Editing a minibinder against a fly longin domain protein

The target is a longin domain-containing protein from Brachycera: MALLTMIARVIDGLPLVGTMQDDEQSGRSILDYQNQAKMLFRKLGTHSPARSSIETGPYLFHYLIENDVCYLVMVDKMYSKRLAFNYLEDLAQEFHTSYGRRVNSVTRPYAFIEFDVYIQKAKRQLTDRRRNISNINTQLQDVQRIMVQNIDDVLQRGTVLAAPRGAAQRN

The starting design is a 68-residue minibinder: MKRFSELSEEERERAREQALEFFLDNMMRLMALFEFELKQGKPSASLKRFMRKMKQAFQVFMEQLEAV

Modelled complex:
Amino acid sequence: MALLTMIARVIDGLPLVGTMQDDEQSGRSILDYQNQAKMLFRKLGTHSPARSSIETGPYLFHYLIENDVCYLVMVDKMYSKRLAFNYLEDLAQEFHTSYGRRVNSVTRPYAFIEFDVYIQKAKRQLTDRRRNISNINTQLQDVQRIMVQNIDDVLQRGTVLAAPRGAAQRN
Amino acid sequence: MKRFSELSEEERERAREQALEFFLDNMMRLMALFEFELKQGKPSASLKRFMRKMKQAFQVFMEQLEAV
Repeated sequence: MALLTMIARVIDGLPLVGTMQDDEQSGRSILDYQNQAKMLFRKLGTHSPARSSIETGPYLFHYLIENDVCYLVMVDKMYSKRLAFNYLEDLAQEFHTSYGRRVNSVTRPYAFIEFDVYIQKAKRQLTDRRRNISNINTQLQDVQRIMVQNIDDVLQRGTVLAAPRGAAQRN
Repeated sequence: MKRFSELSEEERERAREQALEFFLDNMMRLMALFEFELKQGKPSASLKRFMRKMKQAFQVFMEQLEAV
């Protein structure tokens, strides 16, 4: 189940869409994960992989970069990677069709907040696994090659490094 | 050798700036959501949700400031 969905511009990390399903029962813990995601967006660049999975506590962030926009979802660790990335690909296709021409010209955060209507619809379809089974089968091998990174390692390179840890394998 | 339990003044100032950035971002997100929900026609429920979420965001901000 998608617990958090966020969309941001890659070049500067500008948030483009926030979710309306911040349930009041989610409370403070969801804000902490949103803040982690915002820090992650600021570390993205042209060298970042187009698809990645990042472990944060009991959850995974999965993200997809297309057309200089990052689409991020947070799910339970046991949730299907295939379903998660299929969801992100669906969001990316619809968002680009609707807003792709405007992405580079907006300066205000959350300029496309109305896209949350589509996000809520797509989240319900993600919960109904019957609808997405056939699409998952076509992407199975690519998703399984995605390495899982830890959020602390990714964020620990803050002011000093923007690149992922592990270049050179710490010889 | 740094002491991980103590922060320099530069580190404290950076943490305060980060806390402020998070709060301002949360405020802008909640305002955008509130404005959109008003257009959908439930003003009393939309205001109630906005106020609750804003209170939560402010509480996180104050705690982050107090931690440094």

Every structure and outcome here comes from prediction, and none has been measured.

The first step changes the binder's methionine 1 to asparagine and arginine 29 to leucine. Met1, in a loop, has no lasting target contact, while Arg29, on the first helix, rests against target Gly18 and Tyr110 and hydrogen bonds to target Gln34. The pair scores above the starting design and becomes the incumbent, the design that further edits build on. Leu29 keeps the packing without the hydrogen bond, and Asn1 stays clear. A compact nonpolar side chain may suit this spot, though neither edit is tested alone.

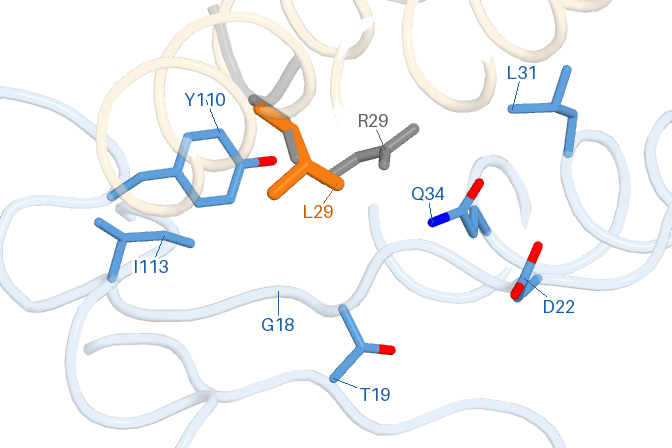
Arginine 29 to leucine near target Gly18, Gln34 and Tyr110, with the old side chain gray, the new one orange and target residues blue. The close-ups each come from a single predicted structure, whose polar contacts are dashed; the text counts only contacts that most of the models share.

Next comes leucine 33 to histidine, at a first-helix position lying against target Met20 and Ile113. By the score the variant is superior, and it takes over. His33 retains both neighbors, reaches target Asp116 and hydrogen bonds to the backbone of target Gly18. The likely advantage is a ring that can pack like leucine while also satisfying a polar group.

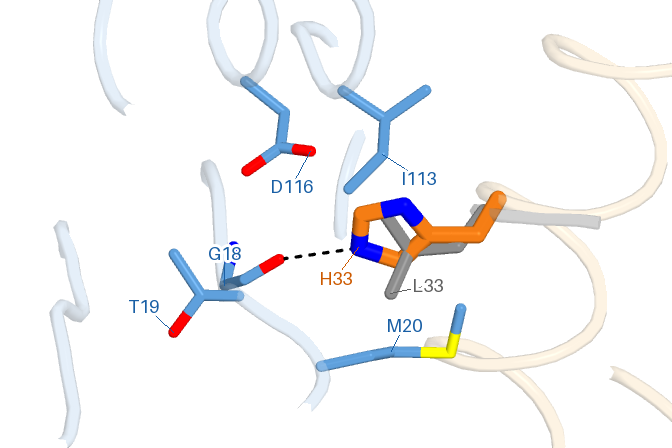
Leucine 33 to histidine among target Gly18, Met20, Ile113 and Asp116.

The third step changes glutamate 21 to glutamine, phenylalanine 22 to isoleucine, aspartate 25 to arginine and leucine 29 to tryptophan. On the target, Glu21 forms a salt bridge with Arg42, Phe22 touches Asn35, Lys38 and Met39, Asp25 pairs with Lys38 and hydrogen bonds to Tyr110, and Leu29 meets Gly18 and Tyr110. The result scores far below the incumbent, and the prediction cannot place it reliably. Removing acids and adding an arginine opposite a positive patch is a plausible cause, as is crowding by tryptophan.

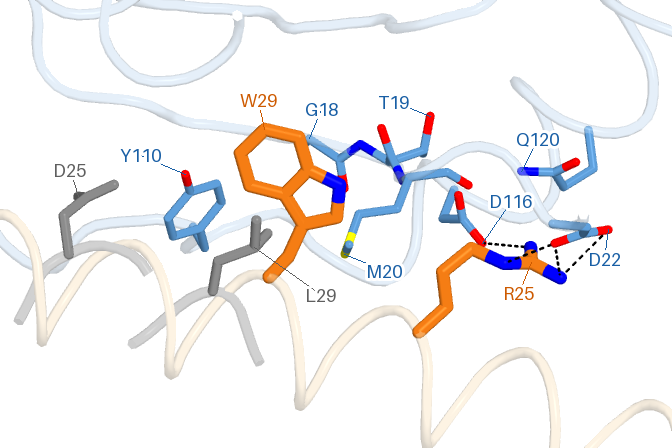
Leucine 29 to tryptophan and aspartate 25 to arginine, with target Gly18, Met20 and Tyr110.

Aspartate 25 to serine is then paired with glutamate 63 to aspartate. Asp25 engages target Lys38 and Tyr110, and Glu63, on the second helix, makes a salt bridge with target Arg28. This design is far inferior by the score, with no dependable binding arrangement. Losing the charge opposite target Lys38 may be costly in this incumbent, but the step cannot separate the edits.

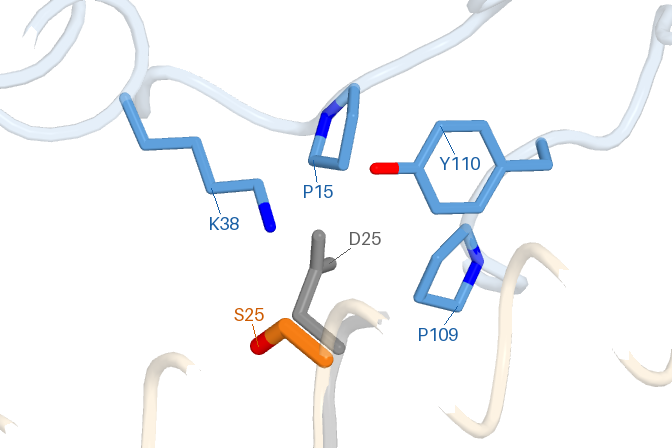
Aspartate 25 to serine, overlaid on the earlier pose, near target Lys38 and Tyr110.

The fifth step trims the first helix with leucine 30 to alanine and phenylalanine 36 to leucine. Leu30 leans on target Met20, and Phe36 covers target Ile113, Glu114 and Val117. The score is about level, so the incumbent stays. Ala30 only grazes Met20 and Leu36 loses Val117, while binder Asn26 gains target Leu31 and binder Lys39 pairs with target Glu114. Those gains may offset the lost packing.

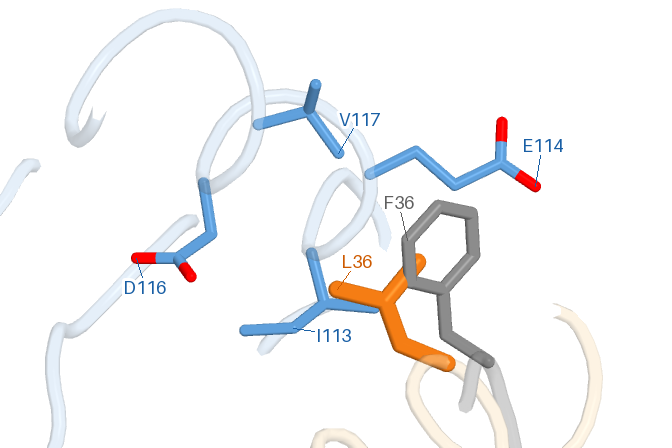
Phenylalanine 36 to leucine beside target Ile113, Glu114 and Val117.

Serine 44 to glycine follows, together with glutamate 63 to aspartate. Both are on the second helix, where Ser44 makes no regular target contact and Glu63 pairs with target Arg28. The variant scores alongside the incumbent and is not kept. Gly44 stays off the target, Asp63 preserves the salt bridge, and binder Val60 also meets target Arg28. The shorter acid appears adequate.

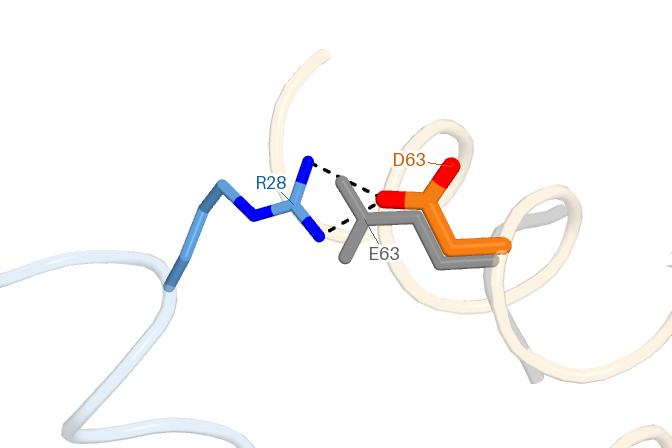
Glutamate 63 to aspartate opposite target Arg28.

Back on the first helix, alanine 32 to serine comes with glutamate 35 to arginine. Ala32 sits against target Ile113, and Glu35 forms a salt bridge with target Arg108. Together they score far below the incumbent, leaving the binder's placement uncertain. Arg35 could repel its former partner, and serine brings a hydroxyl to a nonpolar contact, so either might be responsible.

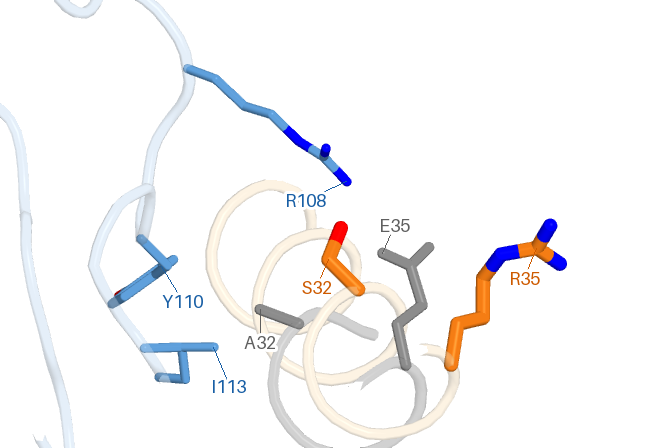
Alanine 32 to serine and glutamate 35 to arginine, overlaid on the earlier pose, near target Arg108 and Ile113.

The eighth step combines glutamate 21 to phenylalanine, phenylalanine 22 to tryptophan, alanine 32 to glutamate and glutamine 59 to asparagine. On the target, Glu21 pairs with Arg42, Phe22 lies across Asn35, Lys38 and Met39, Ala32 touches Ile113, and Gln59 brushes Arg28. The combination is inferior by the score. Phe21 loses its hold on the target, while Trp22 and Asn59 keep their predecessors' contacts. Glu32 adds target Tyr110 and a salt bridge with target Arg108. That gain may not repay losing the Arg42 bridge and putting a charge beside Ile113.

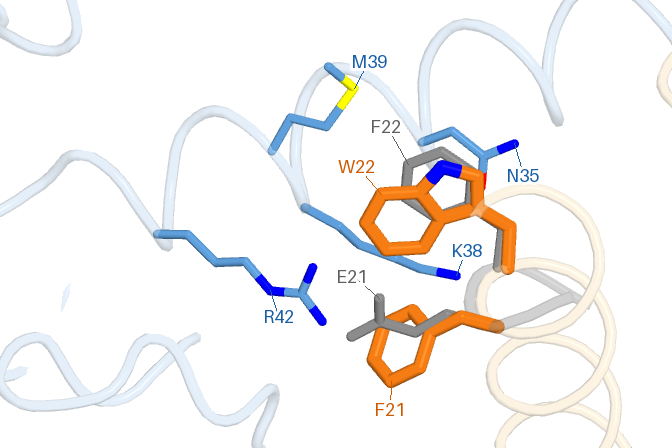
Phenylalanine 22 to tryptophan and glutamate 21 to phenylalanine, with target Asn35, Lys38, Met39 and Arg42.

Glutamate 63 to aspartate now appears alone, shortening the partner of target Arg28. The score hardly moves, and the incumbent remains. This time Asp63 makes no persistent contact, while binder Arg52 pairs with target Asp22. The bridge to Arg28 looks dispensable, which points to Ser25, or the combination, as the trouble in step four.

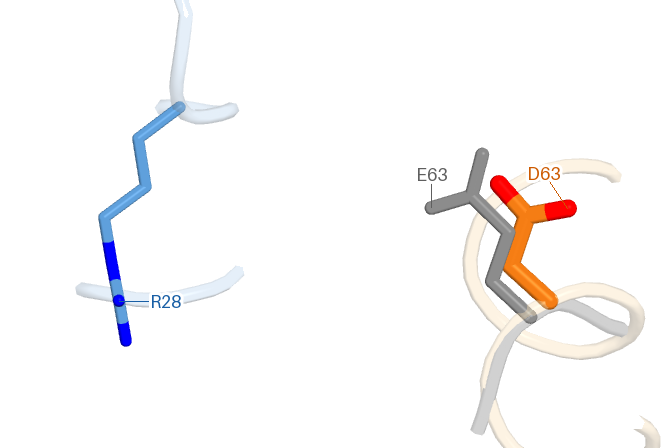
Glutamate 63 to aspartate near target Arg28.

The tenth step spans both helices with asparagine 26 to glutamine, methionine 28 to alanine, valine 60 to tyrosine and glutamate 63 to aspartate. Their target contacts are, respectively, a hydrogen bond to Lys38, packing with Pro109, packing with Leu31 and the Arg28 salt bridge. This set scores above the incumbent and replaces it.

Tyr60 spreads over target Arg28, Leu31 and Asp32, hydrogen bonding to the last. Gln26 meets target Leu31, Ala28 touches target Pro109 and Tyr110, and Asp63 holds the bridge. Elsewhere, binder Phe22 trades target Lys38 and Met39 for Leu31 and Gln34, binder Arg49 bonds to the backbone of target Met20, and binder Asp25 loses its salt bridge. Fuller packing around Leu31 may explain the gain, but no edit can claim it individually.

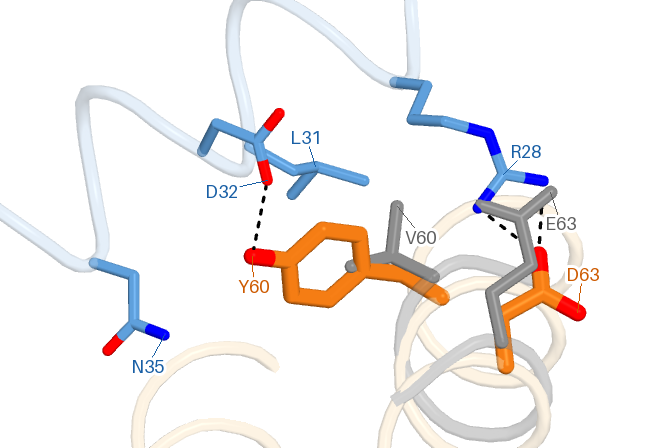
Valine 60 to tyrosine and glutamate 63 to aspartate, with target Arg28, Leu31 and Asp32.

Leucine 30 to alanine returns, now with glutamine 64 to glutamate. Leu30 rests on target Met20, and Gln64, on the second helix, skims target Asn35. The pair scores about even with the incumbent and is set aside. Ala30 again has little contact with Met20. Glu64 gains a salt bridge with target Arg28 but approaches the negative target Asp32, so attraction and repulsion may cancel.

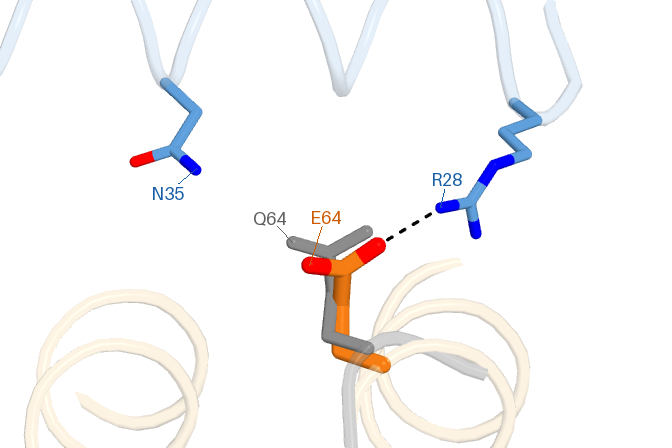
Glutamine 64 to glutamate near target Arg28 and Asn35.

The twelfth step changes glutamate 21 to aspartate and aspartate 25 to serine. Glu21 pairs with target Arg42, while Asp25 touches target Lys38 and hydrogen bonds to target Tyr110. The score is essentially unchanged, and so is the incumbent. Asp21 bridges to both Lys38 and Arg42, Ser25 keeps the Tyr110 bond, and binder Gln26 adds one to target Gln34. Serine may be tolerated here, unlike in step four, because Asp25 had already lost its salt bridge and Asp21 now supplies one.

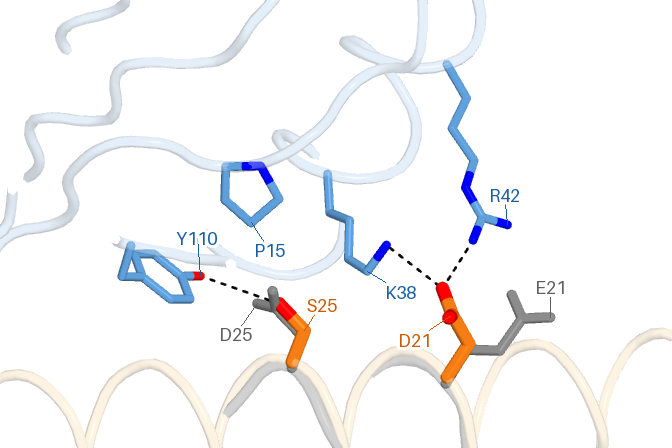
Aspartate 25 to serine and glutamate 21 to aspartate, with target Lys38, Arg42 and Tyr110.

Methionine 31 to glutamate and methionine 54 to arginine alter one residue on each helix, neither in regular contact with the target. The variant scores far below the incumbent and docks differently. Glu31 lightly touches target Lys38 and Tyr110, while Arg54 meets target Met20 and hydrogen bonds to target Gln34. The methionines may support the binder's own fold, which charges could disturb, though the interface contacts cannot establish that.

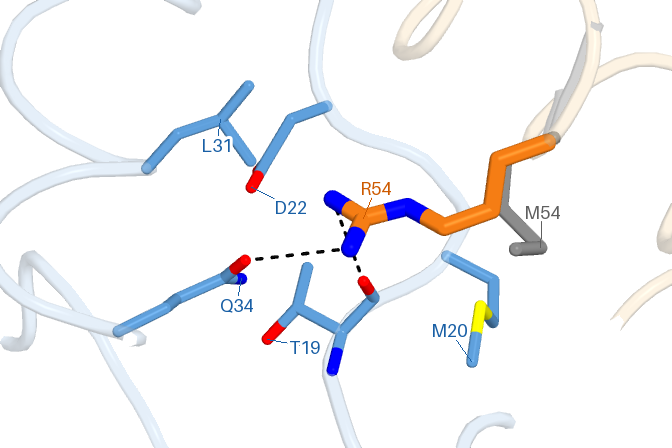
Methionine 54 to arginine near target Met20 and Gln34, with the old binder overlaid on the new pose.

The fourteenth step makes the edits alanine 28 to tyrosine, glutamate 35 to valine, glutamate 37 to serine and lysine 53 to arginine. On the target, Ala28 touches Pro109 and Tyr110, Glu35 pairs with Arg108, Glu37 grazes Met20, and Lys53 lies against Met20 while bonding to the Gln21 backbone. By the score it is a near tie, and the incumbent holds. Tyr28 and Arg53 preserve the old contacts, whereas Val35 and Ser37 make no lasting ones. Binder Gln26 gains a bond to target Gln34, and binder Arg49 loses its backbone bond. The Arg108 bridge seems optional, so its loss alone probably does not explain step seven.

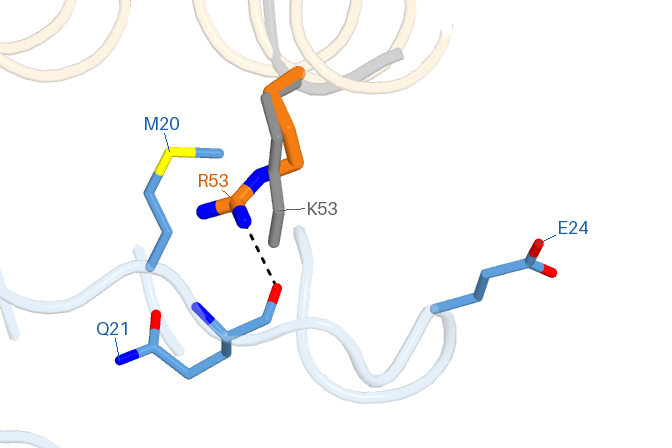
Lysine 53 to arginine beside target Met20 and Gln21.

Glutamine 26 to valine changes a single first-helix residue that rests against target Leu31. It proves far inferior by the score, and no reliable pose emerges. Valine branches close to the backbone, is less favorable in helices and cannot make the side-chain hydrogen bonds available to asparagine and glutamine. Any of these might outweigh its nonpolar match to leucine.

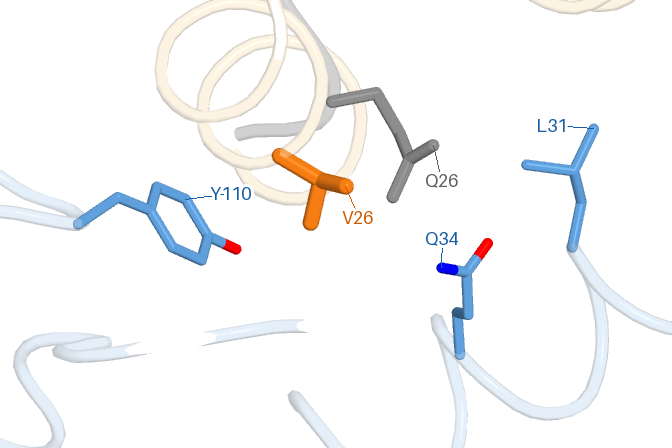
Glutamine 26 to valine, overlaid on the earlier pose, near target Leu31, Gln34 and Tyr110.

Another step combines glutamine 26 to serine, alanine 32 to phenylalanine, histidine 33 to methionine and glutamine 56 to serine. On the target, Gln26 meets Leu31, Ala32 meets Ile113, His33 bonds to the Gly18 backbone amid Met20, Ile113 and Asp116, and Gln56 brushes Leu31. The score falls far below the incumbent's, with no trustworthy placement. Methionine cannot replace the histidine's bond, phenylalanine may crowd Ile113, and serine has less reach than glutamine, but the blame cannot be divided.

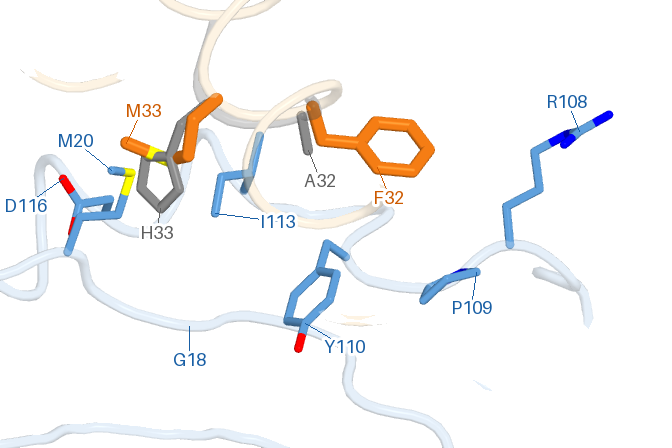
Histidine 33 to methionine and alanine 32 to phenylalanine, with target Gly18, Met20, Ile113 and Asp116.

Arginine 3 to proline is tried with glutamine 18 to glutamate. Arg3 is in a loop with no regular target contact, and Gln18, on the first helix, just reaches target Met39. The variant scores much like the incumbent and is not adopted. Neither new residue engages the target, which probably explains the indifference.

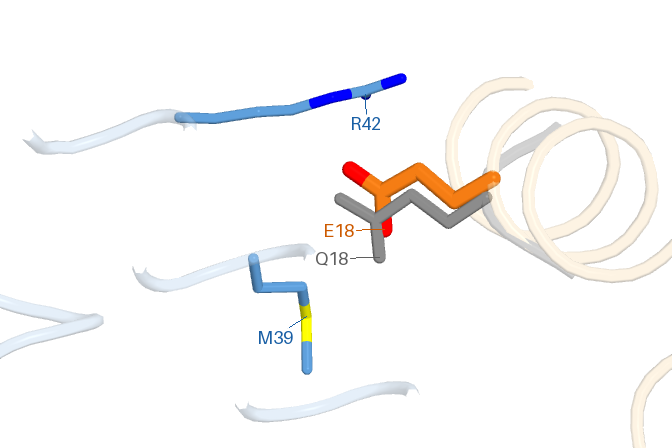
Glutamine 18 to glutamate near target Met39 and Arg42.

Phenylalanine 36 to leucine then appears alone, replacing the ring that covers target Ile113, Glu114 and Val117. The two designs score about the same, and the incumbent stays. Leu36 again loses Val117, while binder Gln26 bonds to target Gln34 and binder His33 touches target Thr19. A sizeable nonpolar side chain seems sufficient here.

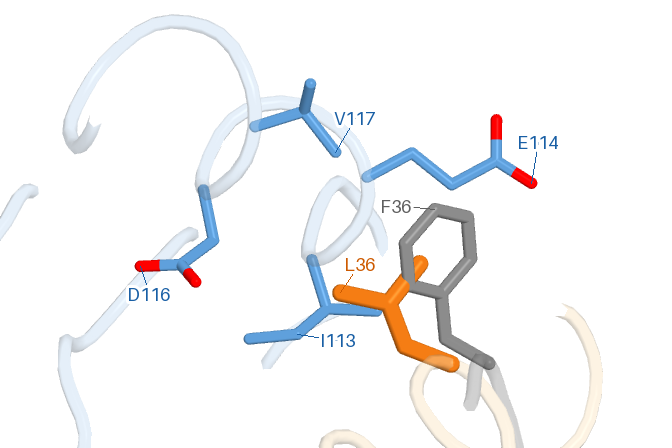
Phenylalanine 36 to leucine next to target Ile113, Glu114 and Val117.

The best design overall comes from step ten, carrying Asn1, Gln26, Ala28, Leu29, His33, Tyr60 and Asp63. It scores far above the start and has a confidently predicted interface.

Its sequence is: NKRFSELSEEERERAREQALEFFLDQMALLMAHFEFELKQGKPSASLKRFMRKMKQAFQYFMDQLEAV

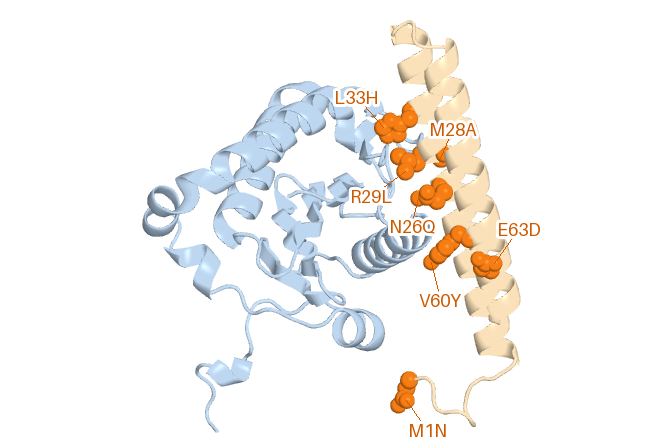
The final complex, with the target pale blue, the binder pale orange and side chains that differ from the start as orange spheres.

The predictions favor a first helix that packs along target Gly18, Met20, Tyr110 and Ile113. That means leucine at binder position 29, phenylalanine or leucine at 36, and above all histidine at 33, the only edit to improve the score alone. Alanine at 32 is the safest choice, although its replacements were never isolated. Around target Leu31, the favored binder residues are Phe22, Gln26 and Tyr60, whose hydroxyl also reaches target Asp32. Binder Arg49 and Lys53 add hydrogen bonds to the target backbone at Met20 and Gln21.

For target Lys38 and Arg42, the predictions favor an acid at binder position 21 and a short hydrogen-bonding residue at 25, preferably aspartate unless another acid covers Lys38. The salt bridges from binder positions 35 and 63 look optional, and positions 28 and 30 tolerate different sizes. The clearest edit to avoid is valine at 26. Combined edits also warn against arginine at 25 or 35, where it would face positive target residues, and against putting charges in place of binder Met31 and Met54.